Client: This site on a colicin D domain-containing protein from Actinomycetes mixes greasy side chains with glutamines and charged groups. How does a nanobody cover the first without stripping water from the rest and leaving them unpartnered?

The target is: MHAADFGVSGPYNKANGQAFIGAVERFMKSPGAIQVRGTFRGQDAIHYVDPDTGLHASFAANGPSVGEYLGGWKSGGDQLTYLLQQGKL

The starting nanobody is: QVQLQESGGGLVQAGGSLRLSCAASERTFSDYTMGWFRQGPGKEREFAAAIVGRGGSAYYADSVKGRFTISRDNDKNTVYLQMNSLKPDDTAVYYCAAAPRNVLGTLNNPNDWAYWGQGTQVTVSS

Co-folded model of the target and the binder:
């Protein structure tokens, strides 16, 4: 339910799934995204975070799933603060 | 290489205000996350505030949120910490710190910050 946060609207289908992957990849490479090391629900993760918009995307940092997309959405308020300060989601 | 120099510390009564400045030397200042840490007597250096991102969004430790305001002036290569409603527990050496914007880390961990000033003492009397 977070594809719209990355600018992808409409029903779930193959085209929108590919657009979502592309949007996440473009975000990761954007100069607005900083890298934050931490955890995602207890799993070691690297978070890409735009601190001005709250948009983030998280990836497994190690282990057999390294590089796997774990999730992403637009955070605000206390969640974004916690992410930036402690690296935890 | 960035050199950071804090100023504006001193003695102030509880409830008072103080403004710290941190001047950065000869580098592109806007490429850095800038922040303030503090170290009270017998305590570890702790995160206080940071100004992050292209839009300059500010983040604060819970202990100072609502009382402290971080800002920066990229034309002057200077970051400021406005401290209001000061309490004796705010007594500390305050350090300015800088990190490249794209460096992996967290705001709270001093080891994730690349450059540090020498510190300025703030003492809040009751």
């Amino acid at each position: 339910m977070h594809a719209a946060d990355f600018g992808v609207s409409g029903p779930y289908n193959k085209a929108n799934g590919q657009a979502f992957i592309g949007a996440v990849e473009r975000f990761m490479k954007s100069p607005g995204a900083i890298q934050v090391r931490g955890t995602f629900r207890g799993q070691d993760a690297i978070h890409y975070v735009d601190p001005d918009t709250g948009l983030h995307a998280s990836f497994a940092a190690n282990g057999p799933s390294v590089g796997e997309y774990l999730g992403g959405w637009k955070s605000g308020g206390d969640q974004l603060t916690y992410l930036l300060q402690q690296g935890k989601l | 290489q960035v050199q950071l120099q804090e100023s504006g510390g001193g003695l102030v009564q509880a409830g008072g205000s103080l403004r710290l400045s941190c001047a950065a030397s000869e580098r592109t200042f806007s490429d850095y996350t800038m922040g303030w840490f503090r170290q009270g007597p017998g305590k570890e250096r702790e995160f206080a505030a940071a100004i992050v991102g292209r839009g300059g969004s500010a983040y604060y430790a819970d202990s100072v949120k609502g009382r402290f305001t971080i800002s920066r002036d990229n034309d002057k290569n200077t970051v400021y910490l406005q401290m209001n409603s000061l309490k004796p527990d705010d007594t500390a050496v305050y350090y300015c710190a800088a990190a490249p914007r794209n460096v992996l880390g967290t705001l709270n961990n001093p080891n994730d910050w690349a450059y540090w000033g020498q510190g300025t003492q703030v003492t809040v009397s009751s």

Consultant: We can ask that of each mutant, comparing it with the template, the best design so far. Every structure, and every gain, loss or tie in binding, is computed rather than measured. Numbering is sequential along each chain, with no antibody scheme.

Client: Would the nanobody bind more weakly or more strongly with G105L, in CDR3?

Consultant: More strongly, the prediction says, so this becomes the template. The backbone hydrogen bond with target Q35 persists. Binder T106 gains a bond to target R37's backbone, while binder L104 leaves target V36. Leucine adds no contact itself, so its effect may be indirect.

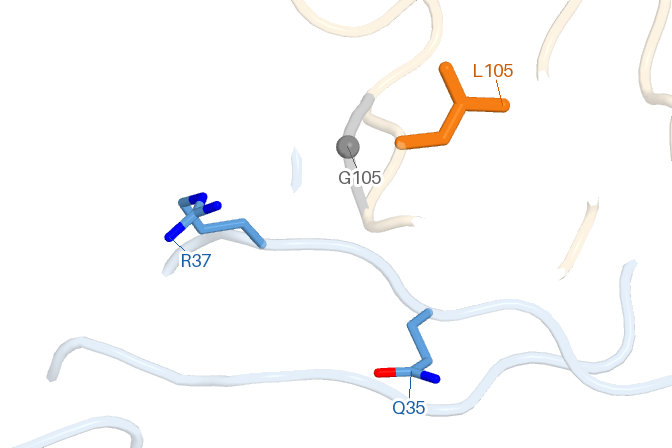
G105L near target Q35 and R37, with the old side chain gray, the new one orange and target residues blue. Each close-up shows one of several predicted models, with close polar atoms joined by dashes; the text goes by what most predictions agree on, which may be fewer bonds.

Client: Is V52F in CDR2, with L105G, expected to increase affinity?

Consultant: No change is expected, and the template stays. Valine meets only target P51, whereas phenylalanine also reaches I34 and L84. Binder T106 loses its bond to target R37, however, so gains and losses may cancel.

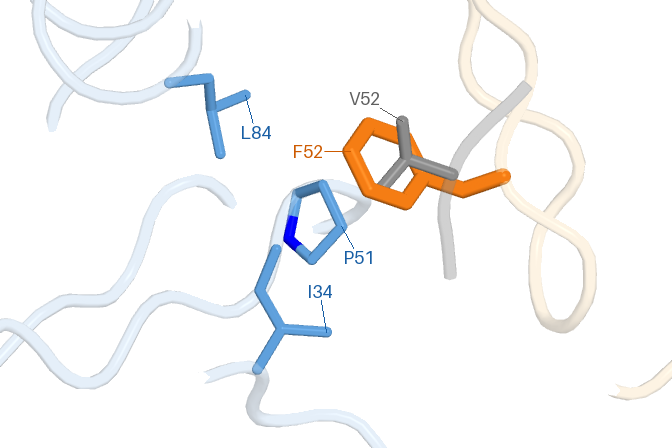
V52F with target I34, P51 and L84.

Client: Does it bind better with R54L, N102D and L105G?

Consultant: About the same, as modelled, so none is kept. Binder L54 adds target G32 to the P31 contact. Binder D102 takes up a backbone bond with target Q35, G105 pairs with target R37 instead, and L104 loses target I46.

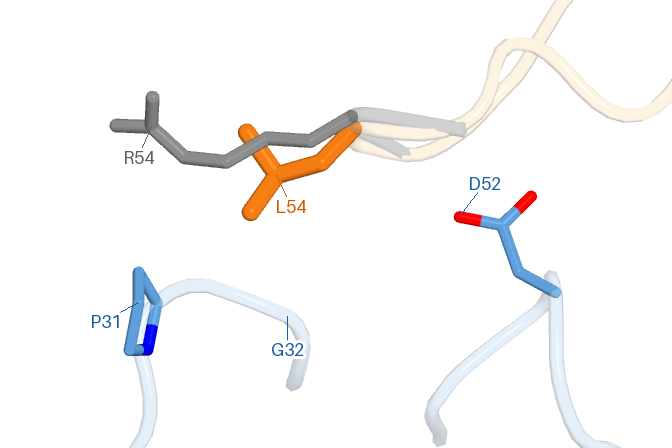
R54L with target P31, G32 and D52.

Client: Would Y59S, A99R and L105G make it weaker or stronger?

Consultant: Stronger, by prediction, and all three enter the template. Binder Y59 lay against target T81 and L84 and bonded to P51's backbone; serine instead hydrogen-bonds to Q85. Binder R99 only grazes target Q35, and G105 keeps its backbone bond there. No single replacement can take the credit.

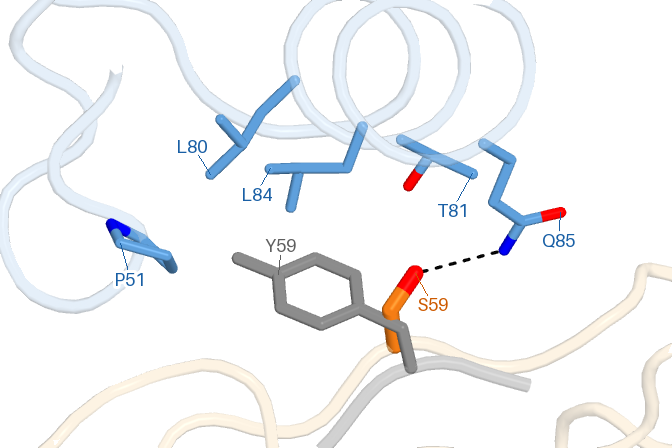
Y59S with target P51, T81, L84 and Q85.

Client: Should S57N, R99E and N102D raise affinity?

Consultant: No, a large decrease is expected. Binder 57 loses its side-chain bond to target D52, E99 makes no lasting contact, and D102 only brushes the surface. CDR3 also loses its backbone bond to target Q35 and its contacts with V36 and R37. The added negative charge may unsettle that loop.

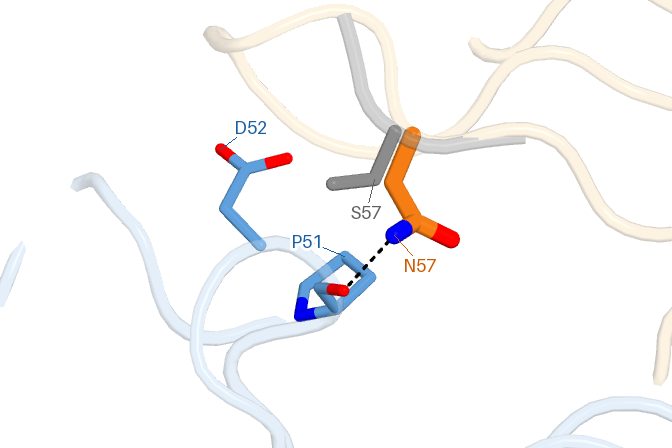
S57N with target P51 and D52.

Client: Is binding better with L107Y and N108D?

Consultant: No, it is predicted to be far worse. In the template, these CDR3 residues rest on target L84 and Q85 and bond to their backbones. The mutant has no reliable placement, so bulk and new charge are only suspects.

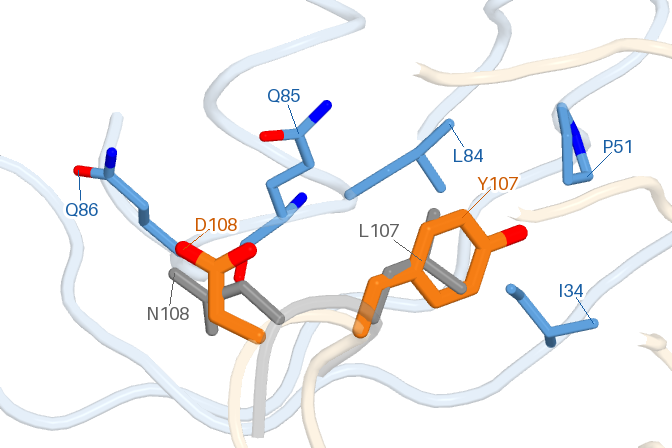
L107Y and N108D with target L84, Q85 and Q86.

Client: Weaker or stronger with G105N?

Consultant: Much weaker, as computed. Glycine pairs with target Q35's backbone, but with asparagine the complex cannot be placed with confidence. Size alone is an unlikely cause, since leucine was accommodated earlier.

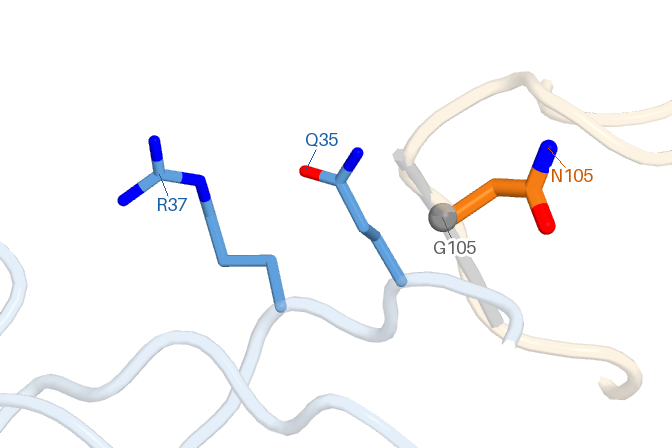
G105N near target Q35 and R37.

Client: Is G105Y expected to increase affinity?

Consultant: No, a steep fall is expected. Tyrosine keeps the bond with target Q35 and reaches I34, and binder R54 gains a bond to target P31's backbone, while binder T106 leaves target Q85. These contacts do not explain so large a loss.

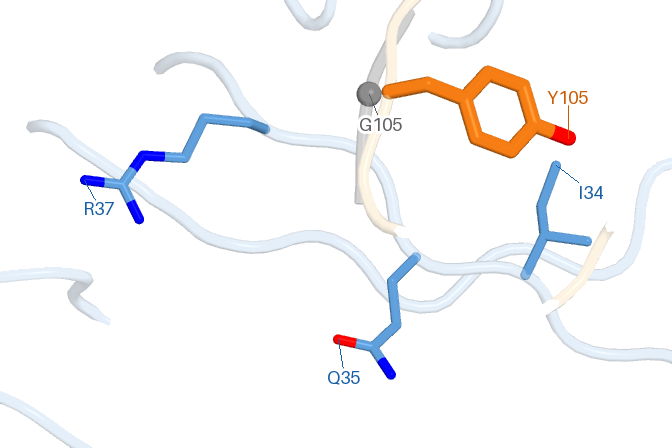
G105Y with target I34, Q35 and R37.

Client: Does it bind better with S59Y and, in CDR3, A114L?

Consultant: No, far worse in the prediction, with no trustworthy arrangement of the complex. In the template, binder S59 bonds to target Q85 and A114 has no steady contact. Earlier templates carried Y59, so I cannot simply blame tyrosine.

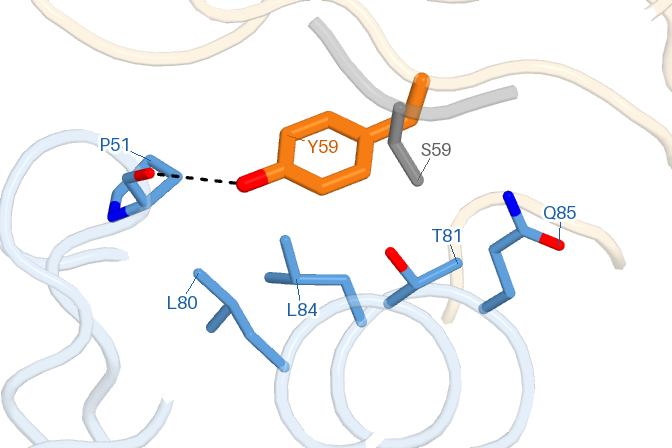
S59Y with target P51, T81, L84 and Q85.

Client: Would S57N alone be weaker or stronger?

Consultant: Weaker, by prediction. Asparagine touches target P51 and D52 and keeps the backbone bond to D52, but the side-chain bond disappears. Serine's short hydroxyl probably meets that carboxylate at a distance the longer amide cannot match.

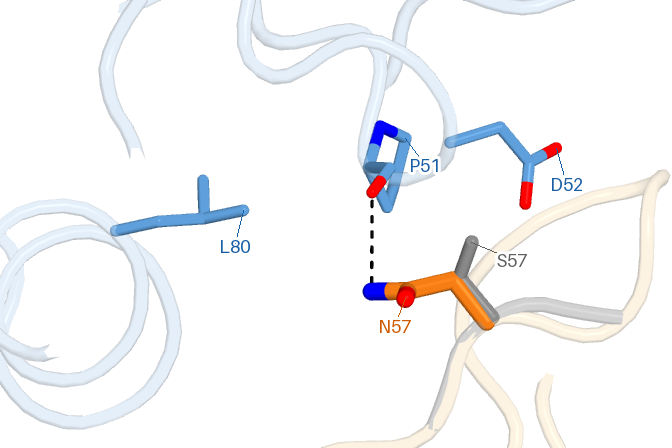
S57N with target P51 and D52.

Client: Should G53F, R54G and V103I increase affinity?

Consultant: No, a large drop is expected, and the modelled placement is uncertain. In the template, binder G53 skims target P51 and D52, R54 covers P31, and V103 grazes Q35. A ring at 53 could crowd CDR2, though nothing isolates it.

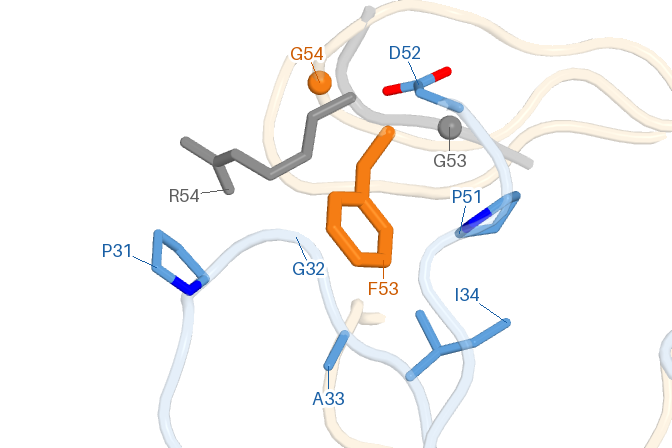
G53F and R54G laid onto the earlier design's pose, near target P31, P51 and D52.

Client: Does it bind better with S59R, G105S and T106Q?

Consultant: No, much worse, as modelled. Binder R59 trades the bond to target Q85 for P51's backbone and the helix at L80, T81 and L84. Binder S105 and Q106 add bonds to target R37's backbone, while N108 loses one to Q85's. Weakening the hold on Q85 may outweigh the additions.

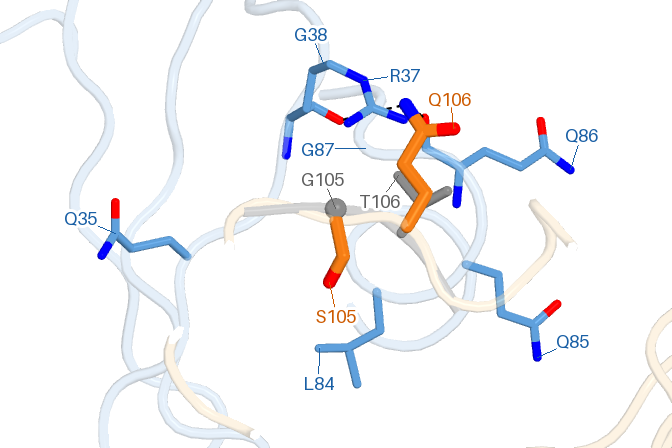
T106Q and G105S with target Q35, R37, Q85 and Q86.

Client: Weaker or stronger with G55H and T106Y?

Consultant: Probably neither; they are predicted to be roughly equal, so the template stands. Binder H55 retains the backbone bond to target D52 and now leans on it. Binder Y106 covers target Q85 and Q86, as threonine does. Both positions seem to have spare room.

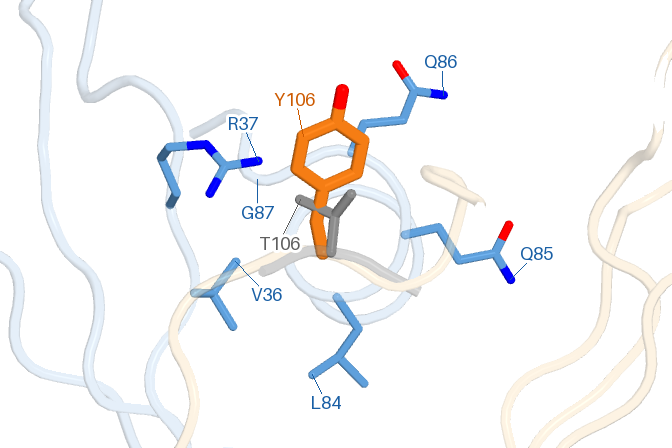
T106Y with target Q85 and Q86.

Client: Is T33I in CDR1, with R54L, expected to increase affinity?

Consultant: Yes, an increase is expected, and both join the template. Binder T33 had no steady contact, whereas isoleucine nestles against target I34. Binder L54 spans target P31 and G32, keeping its backbone bond to D52. Both plausibly bury more nonpolar surface, though their shares are unknown.

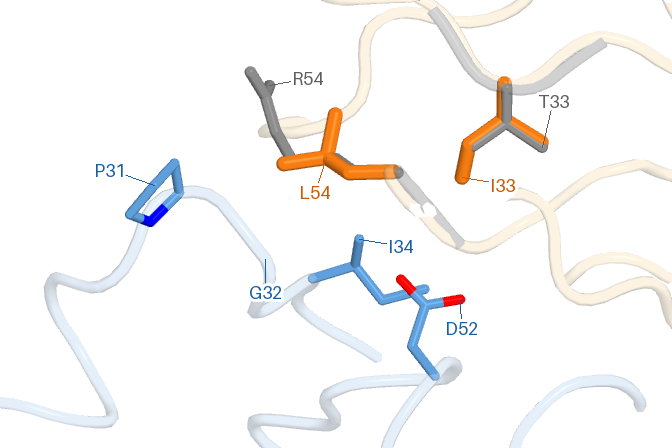
R54L and T33I with target P31, G32, I34 and D52.

Client: Does it bind better with I33V and T106M?

Consultant: No, worse in the prediction. Valine, one carbon shorter, hardly reaches target I34. Methionine keeps target Q86 but swaps Q85 for R37. Either lost contact could be responsible.

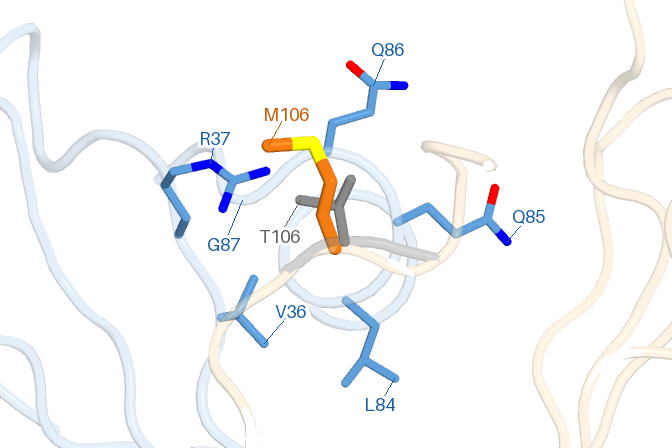
T106M with target R37, Q85 and Q86.

Client: Would N108L be weaker or stronger?

Consultant: Roughly equal, as computed, so asparagine stays. Leucine preserves the backbone bond with target Q85 and adds contact with Q86, while binder T106 leaves Q85. The main chain seems to matter more here than the amide.

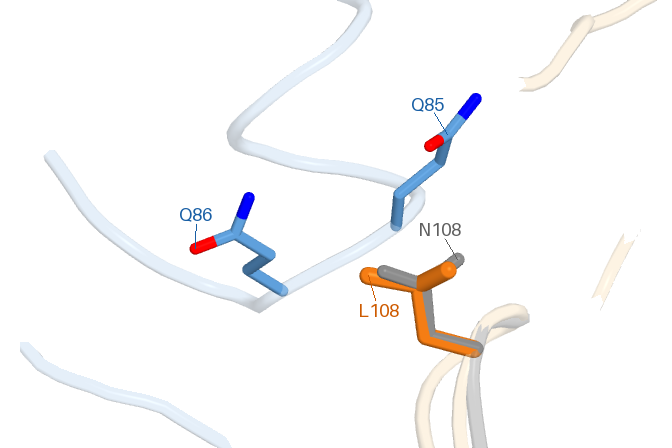
N108L with target Q85 and Q86.

Client: Should G53S, G56I and N108S raise affinity?

Consultant: No, a large decrease is expected. Binder S108 still holds target Q85, I56 makes no lasting contact, and S53 gains a bond to target D52. But binder L54 and G55 lose their backbone bonds to D52, and S57 its bond to target P51. Replacing the glycines may reshape the CDR2 turn.

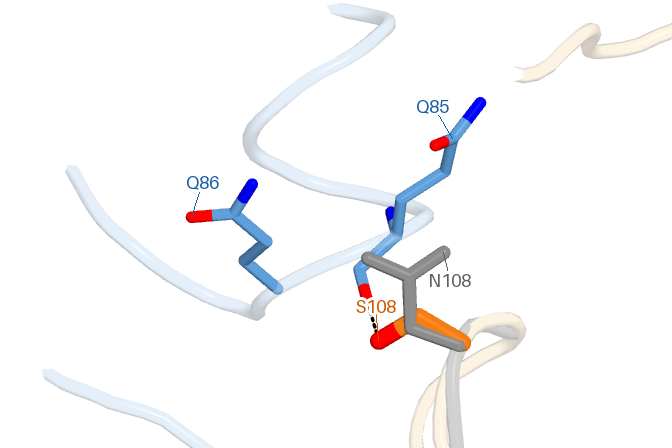
N108S with target Q85 and Q86.

Client: Which design comes out best overall?

Consultant: The template with T33I, R54L, Y59S and A99R. It is predicted to bind far better than the starting nanobody, with a confidently modelled interface.

Its sequence is: QVQLQESGGGLVQAGGSLRLSCAASERTFSDYIMGWFRQGPGKEREFAAAIVGLGGSASYADSVKGRFTISRDNDKNTVYLQMNSLKPDDTAVYYCAARPRNVLGTLNNPNDWAYWGQGTQVTVSS

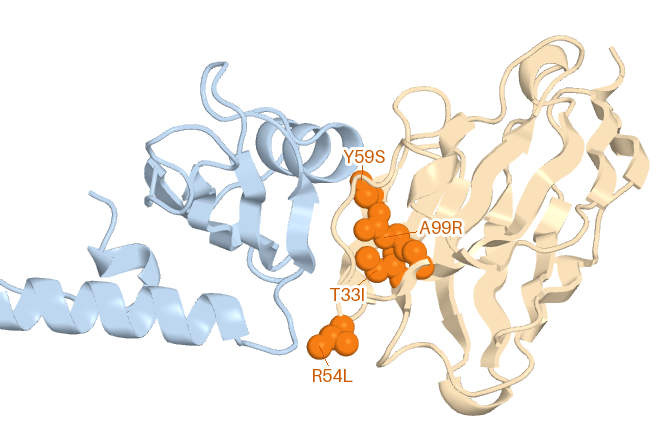
The final complex, target pale blue and binder pale orange, with side chains that differ from the start as orange spheres.

Client: So what does this target want from a binder?

Consultant: The predictions favor backbone hydrogen bonds flanked by nonpolar contacts. In CDR3, binder G105 pairs with target Q35, L107 with L84 and N108 with Q85, while L104 lies across target Q35, V36, R37 and I46. Binder F47, S59, Y60 and T106 also gather around target Q85. In CDR2, the favored pattern is a glycine-rich turn presenting its backbone to target D52, with serine at 57. Aliphatic side chains suit the nearby nonpolar surface: binder I33 on target I34, V52 on P51, and L54 on P31 and G32.

They favor glycine or leucine at binder 105 over asparagine or tyrosine, and disfavor asparagine at 57. More tentatively, because those replacements came in groups, avoid replacing glycines 53 and 56, shortening I33, enlarging L107 or adding several acids to CDR3. Extra contacts alone do not assure better predicted binding, especially when they displace the bonds to target Q35, D52 or Q85.